Fitting a nanobody to an acidic, aromatic surface

A surface that mixes aromatic rings with acidic side chains poses a chemical problem: a binder has to cover the greasy parts without stranding the neighboring charges away from water. The target here, an HTH domain-containing protein from an Anaerolineales bacterium, presents such a surface to a nanobody. All structures and binding effects below, however believable, are computed rather than measured.

Target sequence: MFGNKKDKKQRLSSITQLIRGSLNGKSLLELANDLNVSPGTITKDMGVVEETTGFMLFEENGRYYWSEYNDN

Starting nanobody, numbered sequentially along the chain: EVQLVESGGGTVQPGGSLRLSCEVSGTDFSAALFGWDRQAPGKQRELVATIGIFGAAYYADSVKGRFAISRDKDKNTVYLEMNNLKPEDTAVYYCDVRWFVSARRRALRSWGQGTQVTVSS

Co-folded model of the target and the binder:
């Protein structure tokens, strides 16, 4: 999957795609395992993902979701 | 029920500063996204600033470098520090909150009643 030289841009896109493709959301640990990086790396990445995707990521009970209804 | 109580608006001269506060209840503060919108008379409501659950912040180009959004989980309060205010910043400012409801598979959104900011020379 993702080894040790994955471009950060590609990792950020993968996080977004994994969450969007998940019916039941993703936890930070699940994302870290999917992408073979530390949970701390995922946490830092999520700040960038939040900003670059227009704050479409939401959290409930430790799981992260992409919302189909993200404004008014 | 989510409640938002805004304060800190007022009238200032150009170049002045204000700090808006928004006290939030009825939602999980750590899991919510917060923002400030504004609406001037005869204009569309516009997003001013957003702060995400991971601490990322967005600012409209018109306020970037002058406004700062922050939050204090211990006080359940979101802030907007507004510096170097200009007449075009005159508007009603609304605190907003967005949170996810997995049972509905969607985010919900709520706004406060707004606080007036007037910048006049």
């Amino acid at each position: 999957m993702f080894g040790n030289k994955k471009d950060k841009k590609q990792r950020l896109s993968s996080i977004t795609q994994l969450i969007r493709g998940s019916l039941n959301g993703k936890s930070l640990l699940e994302l870290a395992n999917d992408l073979n990086v530390s949970p701390g790396t995922i946490t830092k990445d999520m700040g960038v993902v939040e900003e670059t995707t227009g704050f479409m990521l939401f959290e409930e009970n430790g799981r992260y979701y992409w919302s189909e209804y993200n404004d008014n | 029920e989510v409640q938002l109580v805004e304060s800190g608006g007022g009238t200032v001269q150009p170049g002045g500063s204000l700090r808006l506060s928004c006290e939030v209840s009825g939602t999980d503060f750590s899991a919510a996204l917060f923002g400030w919108d504004r609406q001037a008379p005869g204009k569309q409501r516009e997003l001013v600033a957003t702060i995400g659950i991971f601490g990322a912040a967005y600012y409209a180009d018109s306020v970037k470098g002058r406004f700062a959004i922050s939050r204090d989980k211990d006080k359940n309060t979101v802030y907007l520090e507004m510096n170097n205010l200009k007449p075009e910043d005159t508007a009603v400012y609304y605190c907003d909150v967005r949170w996810f409801v997995s049972a509905r598979r969607r985010a919900l959104r709520s706004w406060g009643q707004g606080t007036q900011v007037t910048v006049s020379s």

What does Tyr58Lys do in CDR2, where the tyrosine rests on target Phe55? It is predicted to be beneficial, and this variant becomes the current lead. Lysine keeps that contact, while binder Gly55 and Ala107 gain backbone hydrogen bonds to target Glu50 and Asp71, respectively. A positive charge probably suits the acidic surroundings.

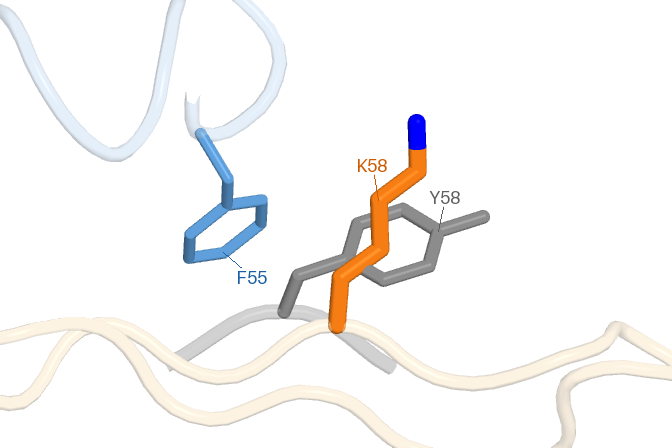
Tyr58Lys beside target Phe55, with the old side chain gray, the new one orange and target residues blue. In every panel, a dashed line is a polar contact in that particular model; the description keeps to bonds found in a majority of the models.

How do Gly55Leu and Lys58Asn fare, replacing residues that meet target Glu50 and Phe55? The variant is expected to be a weaker binder. Leucine preserves the backbone bond, but asparagine only grazes target Glu51, and CDR3 loses links to target Asp71. Either the missing charge or the loss of glycine's flexibility could be responsible.

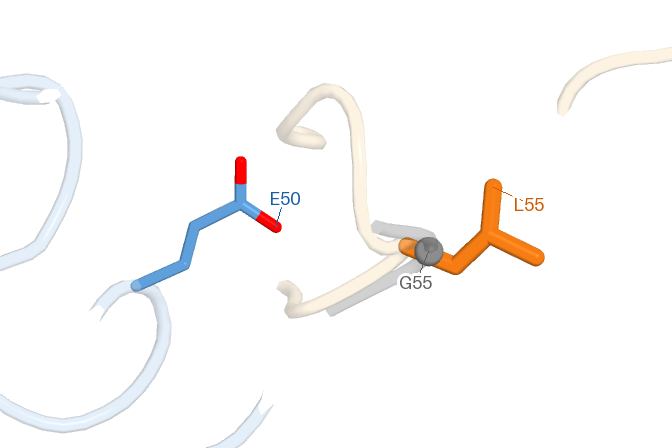
Gly55Leu with target Glu50.

What about Ser110Asn in CDR3, where serine just brushes target Asn72? The substitution is predicted to be neutral and is not kept. Asparagine finds no lasting partner, suggesting a peripheral position.

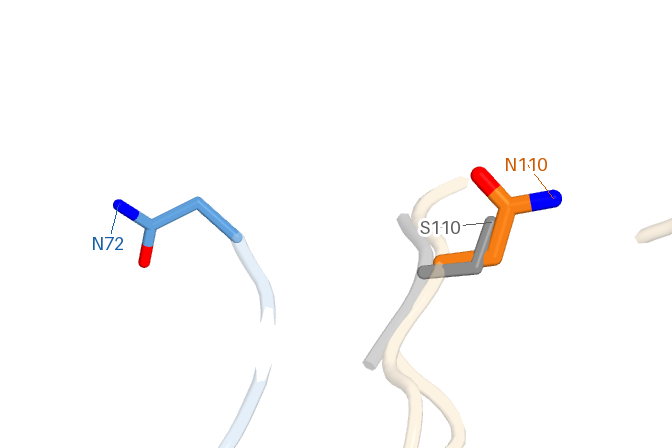
Ser110Asn with target Asn72.

Binder Leu33 in CDR1 lies against target Phe55 and Phe58, while Ala107 in CDR3 touches target Phe58 and Asn70 and makes backbone bonds to Ser67 and Asp71. What follows from Leu33Ile with Ala107Pro? The pair is predicted to be advantageous and is carried forward. Isoleucine retains both contacts, and proline gives up the hydrogen bonds to sit against target Phe58, Ser67 and Tyr69. Its ring may stiffen the loop, although either substitution could supply the gain.

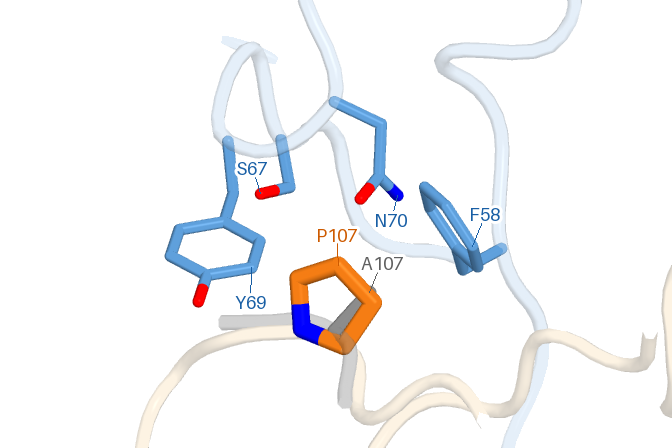
Ala107Pro with target Phe58, Ser67, Tyr69 and Asn70.

What happens with Gly52Trp in CDR2, where glycine hardly reaches target Glu50 and Phe55? It is predicted to be severely damaging. No reliable binding arrangement emerges, perhaps because the large ring cannot be accommodated in this version of the nanobody.

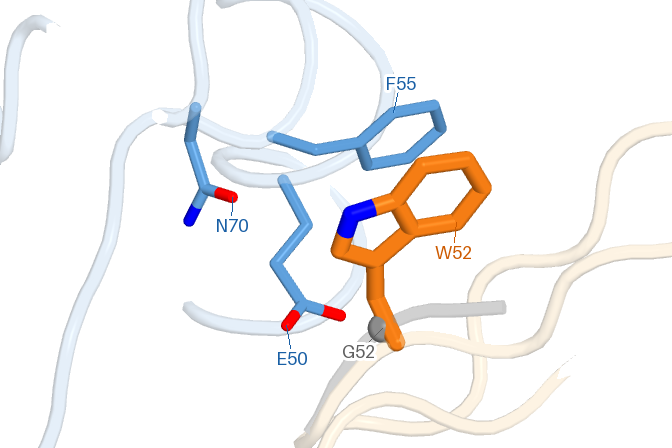
Gly52Trp with target Glu50, Phe55 and Asn70.

Next door, binder Ile53 nestles against target Phe58, Glu59 and Tyr64, its backbone bonded to Glu50. How does Ile53Arg compare? This variant is expected to be a much weaker binder. Arginine forms a salt bridge with Glu59 and a hydrogen bond to Tyr64, but the aromatic packing disappears, as do the bonds from binder Gly55 and Ala56 to Glu50. The new polar contacts apparently cannot repay those losses.

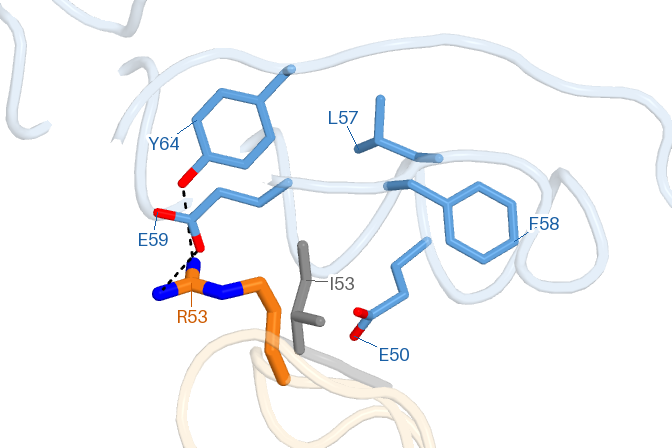
Ile53Arg with target Glu50, Phe58, Glu59 and Tyr64.

What if Phe34His, Gly52Trp and Arg104Leu arrive together, one in each CDR? Of the old residues, only the glycine touches the target, faintly, at Glu50 and Phe55. The variant is expected to be a stronger binder and becomes the current lead. Trp52 now covers target Glu50, Gly54, Phe55 and Met56, and binder Lys58 bonds to the Glu50 backbone. His34 and Leu104 make no steady contact, so one or both may help the tryptophan indirectly, though the contacts do not show how.

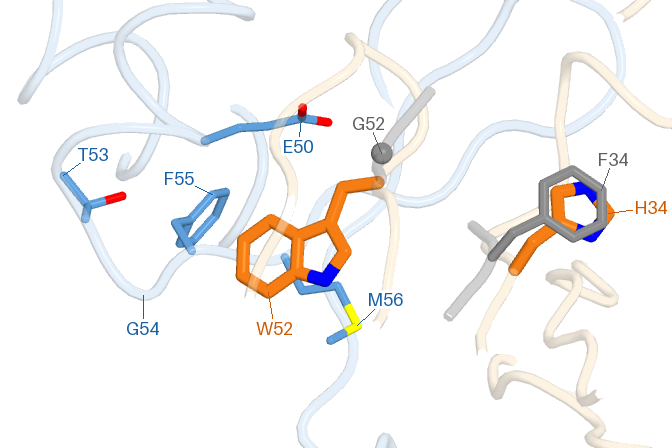
Gly52Trp and Phe34His with target Glu50, Gly54, Phe55 and Met56.

How does the current lead respond to Lys58Asn with Ser102Trp? The lysine bonds to target Glu50, while the CDR3 serine bonds to target Glu60 and touches Tyr65. The combination is predicted to be strongly deleterious. No dependable complex is modelled, and removing either hydrogen-bonding side chain is a plausible cause.

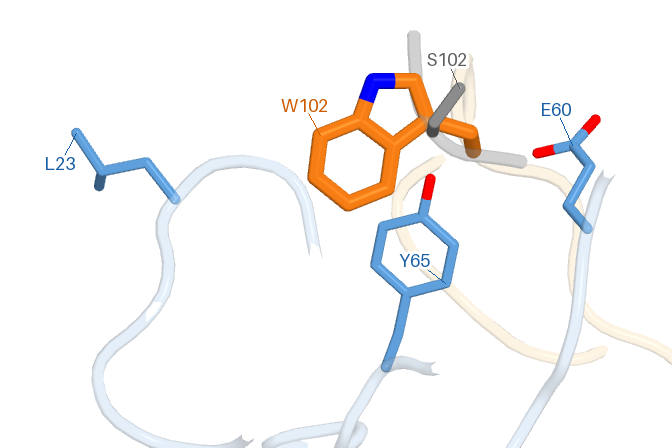
Ser102Trp with target Leu23, Glu60 and Tyr65.

What does Pro107Gly do where proline meets target Phe58, Ser67 and Tyr69? The result is expected to be a far weaker binder. Glycine only skims those residues, and packing against target Met56 and Leu57 thins elsewhere. Losing the ring probably costs both contact surface and loop rigidity.

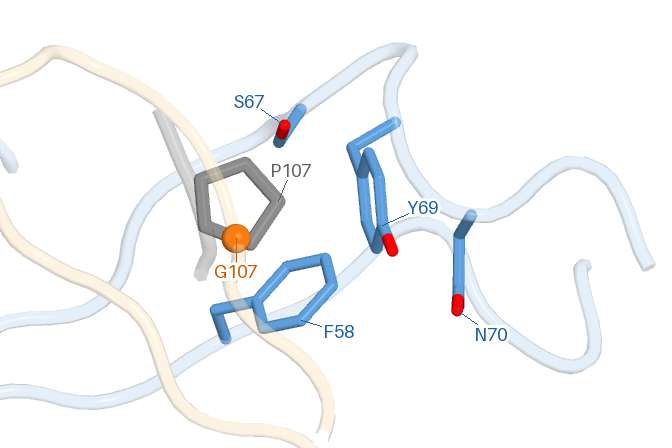
Pro107Gly with target Phe58, Ser67, Tyr69 and Asn70.

And Arg105Asp, which reverses the charge of a CDR3 residue lying on target Leu23? It is predicted to be highly damaging, and no convincing complex emerges. Aspartate may be too short to reach the leucine, and the acidic target may repel it.

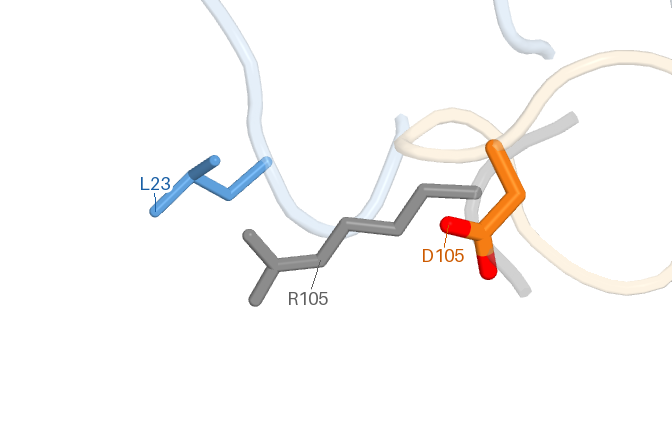
Arg105Asp, laid onto the earlier design's pose, with target Leu23.

Binder Phe54 in CDR2 sits among target Met46, Glu50, Leu57 and Tyr64. What comes of adding a hydroxyl through Phe54Tyr? The substitution is predicted to be strongly deleterious. Tyrosine gains a hydrogen bond to Tyr64 and touches target Gly47 but leaves Leu57, while binder Lys58 loses its bond to Glu50. The hydroxyl likely shifts the ring out of a snug fit.

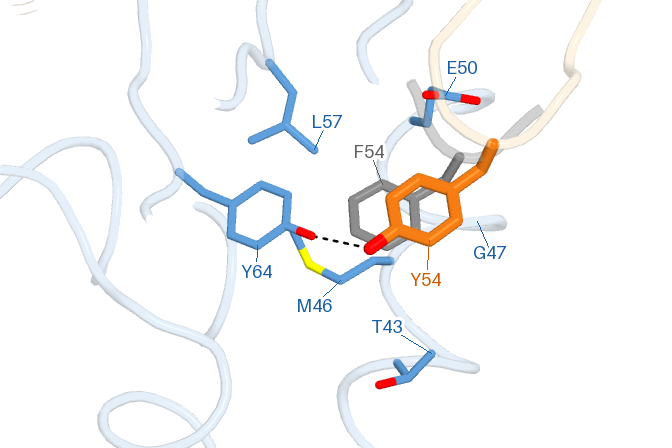
Phe54Tyr with target Met46, Gly47, Glu50, Leu57 and Tyr64.

What of Ser102Leu with Arg105Trp, replacing the partners of target Glu60 and Leu23? This variant is expected to be a much weaker binder. Both new side chains settle on target Tyr65, leaving Glu60 and Leu23 behind. Hydrophobic bulk seems a poor exchange for those interactions, though the two effects cannot be separated.

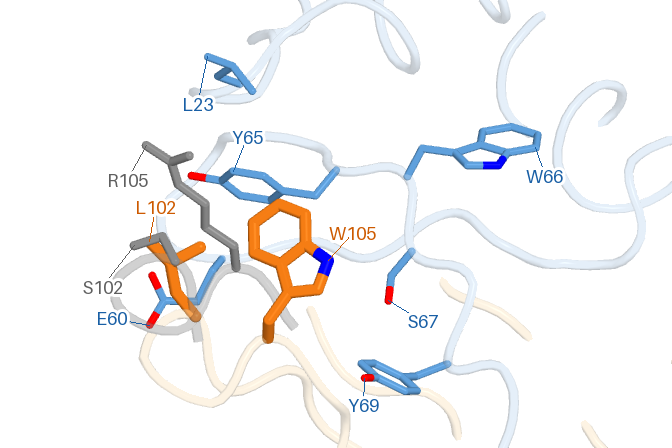
Arg105Trp and Ser102Leu with target Leu23, Glu60 and Tyr65.

How do Phe54Trp and Arg98Tyr fare, changing the ring beside target Met46 and Tyr64 and the CDR3 arginine on target Met56? Together they are predicted to be severely damaging. There is no trustworthy arrangement to inspect, so crowding by the larger ring and loss of the positive charge both remain possibilities.

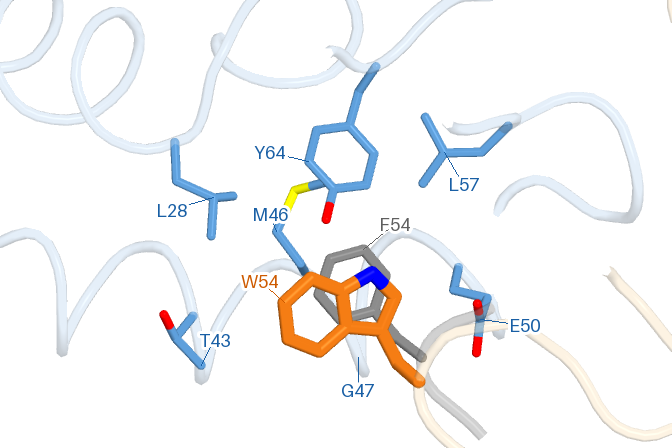
Phe54Trp with target Met46, Glu50, Leu57 and Tyr64.

Binder Trp52 spans target Glu50, Gly54, Phe55 and Met56, and Pro107 meets target Phe58, Ser67 and Tyr69. What do Trp52His and Pro107Val bring? The pair is predicted to be deleterious. Histidine no longer reaches Gly54 or Phe55, and valine misses Ser67, so reduced coverage at either site may explain the decline.

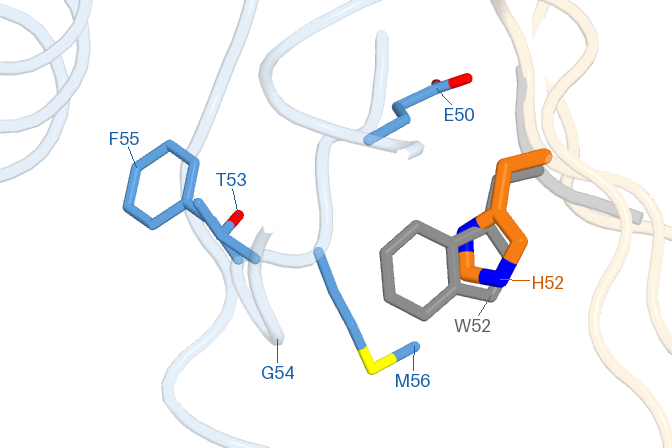
Trp52His with target Glu50, Gly54, Phe55 and Met56.

What is the effect of Ser30Gln in CDR1, where serine lightly touches target Glu59? It is predicted to be tolerated, with no real change, and the current lead stands. Glutamine makes the same glancing contact, as might be expected at the rim of an interface.

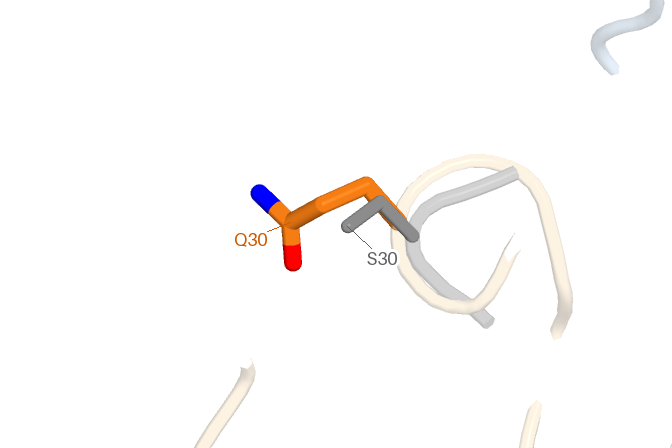
Ser30Gln, with no target residue close enough to be drawn.

What happens with Lys58Thr and Phe100Trp, where lysine bonds to target Glu50 and the CDR3 phenylalanine lies on target Phe58 and Tyr65? The variant is expected to be a far weaker binder. Tryptophan adds contacts with target Glu60 and Ser67, but threonine trades the hydrogen bond for packing on target Phe55, and binder Ile33 and Trp52 lose target Met56. Either substitution might disturb the surrounding fit.

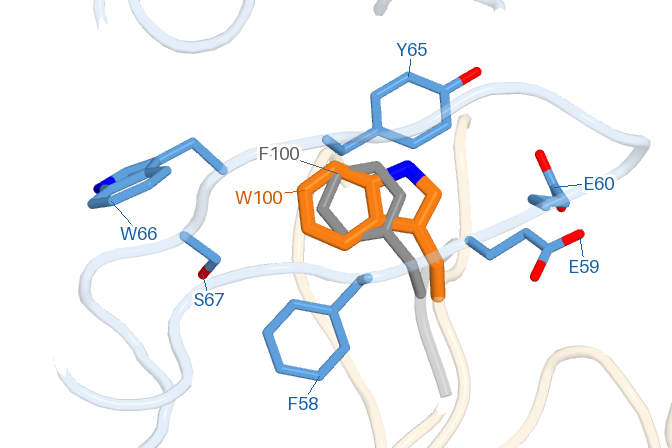
Phe100Trp with target Phe58, Glu60, Tyr65 and Ser67.

The best design overall carries Leu33Ile, Phe34His, Gly52Trp, Tyr58Lys, Arg104Leu and Ala107Pro. It is expected to be a much stronger binder than the starting nanobody, and its interface is modelled with confidence.

Final sequence: EVQLVESGGGTVQPGGSLRLSCEVSGTDFSAAIHGWDRQAPGKQRELVATIWIFGAAKYADSVKGRFAISRDKDKNTVYLEMNNLKPEDTAVYYCDVRWFVSALRRPLRSWGQGTQVTVSS

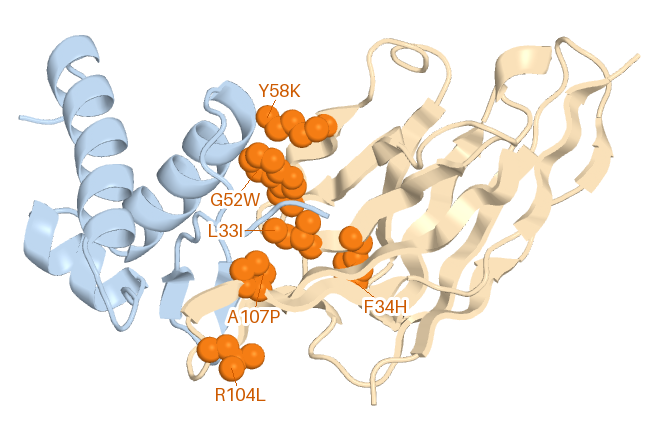
The final complex, with the target pale blue, the binder pale orange and side chains that differ from the start as orange spheres.

For this target, the predictions favor closely fitted hydrophobic side chains bordered by hydrogen bonds. Binder Ile33, Trp52, Ile53 and Phe54 cover the target stretch from Gly54 to Phe58, along with Met46 and Tyr64. Binder position 53 favors a branched hydrophobe and position 54 a plain phenyl ring, while tryptophan at 52 is favored only in the designs that also carry His34 and Leu104. Target Glu50 is held by the CDR2 backbone and a lysine at binder position 58.

In CDR3, the favored arrangement places Phe100 and a rigid Pro107 on target Phe58, a small polar Ser102 at target Glu60, and a long, positive Arg105 on target Leu23. Binder positions 30 and 110 appear more forgiving. The predictions argue against arginine at 53, a hydroxyl on the ring at 54, aspartate at 105 and glycine at 107. Evidence from paired substitutions also cautions against shortening Lys58 or enlarging Ser102. A new salt bridge or hydrogen bond appears to be a poor bargain here when it displaces existing packing.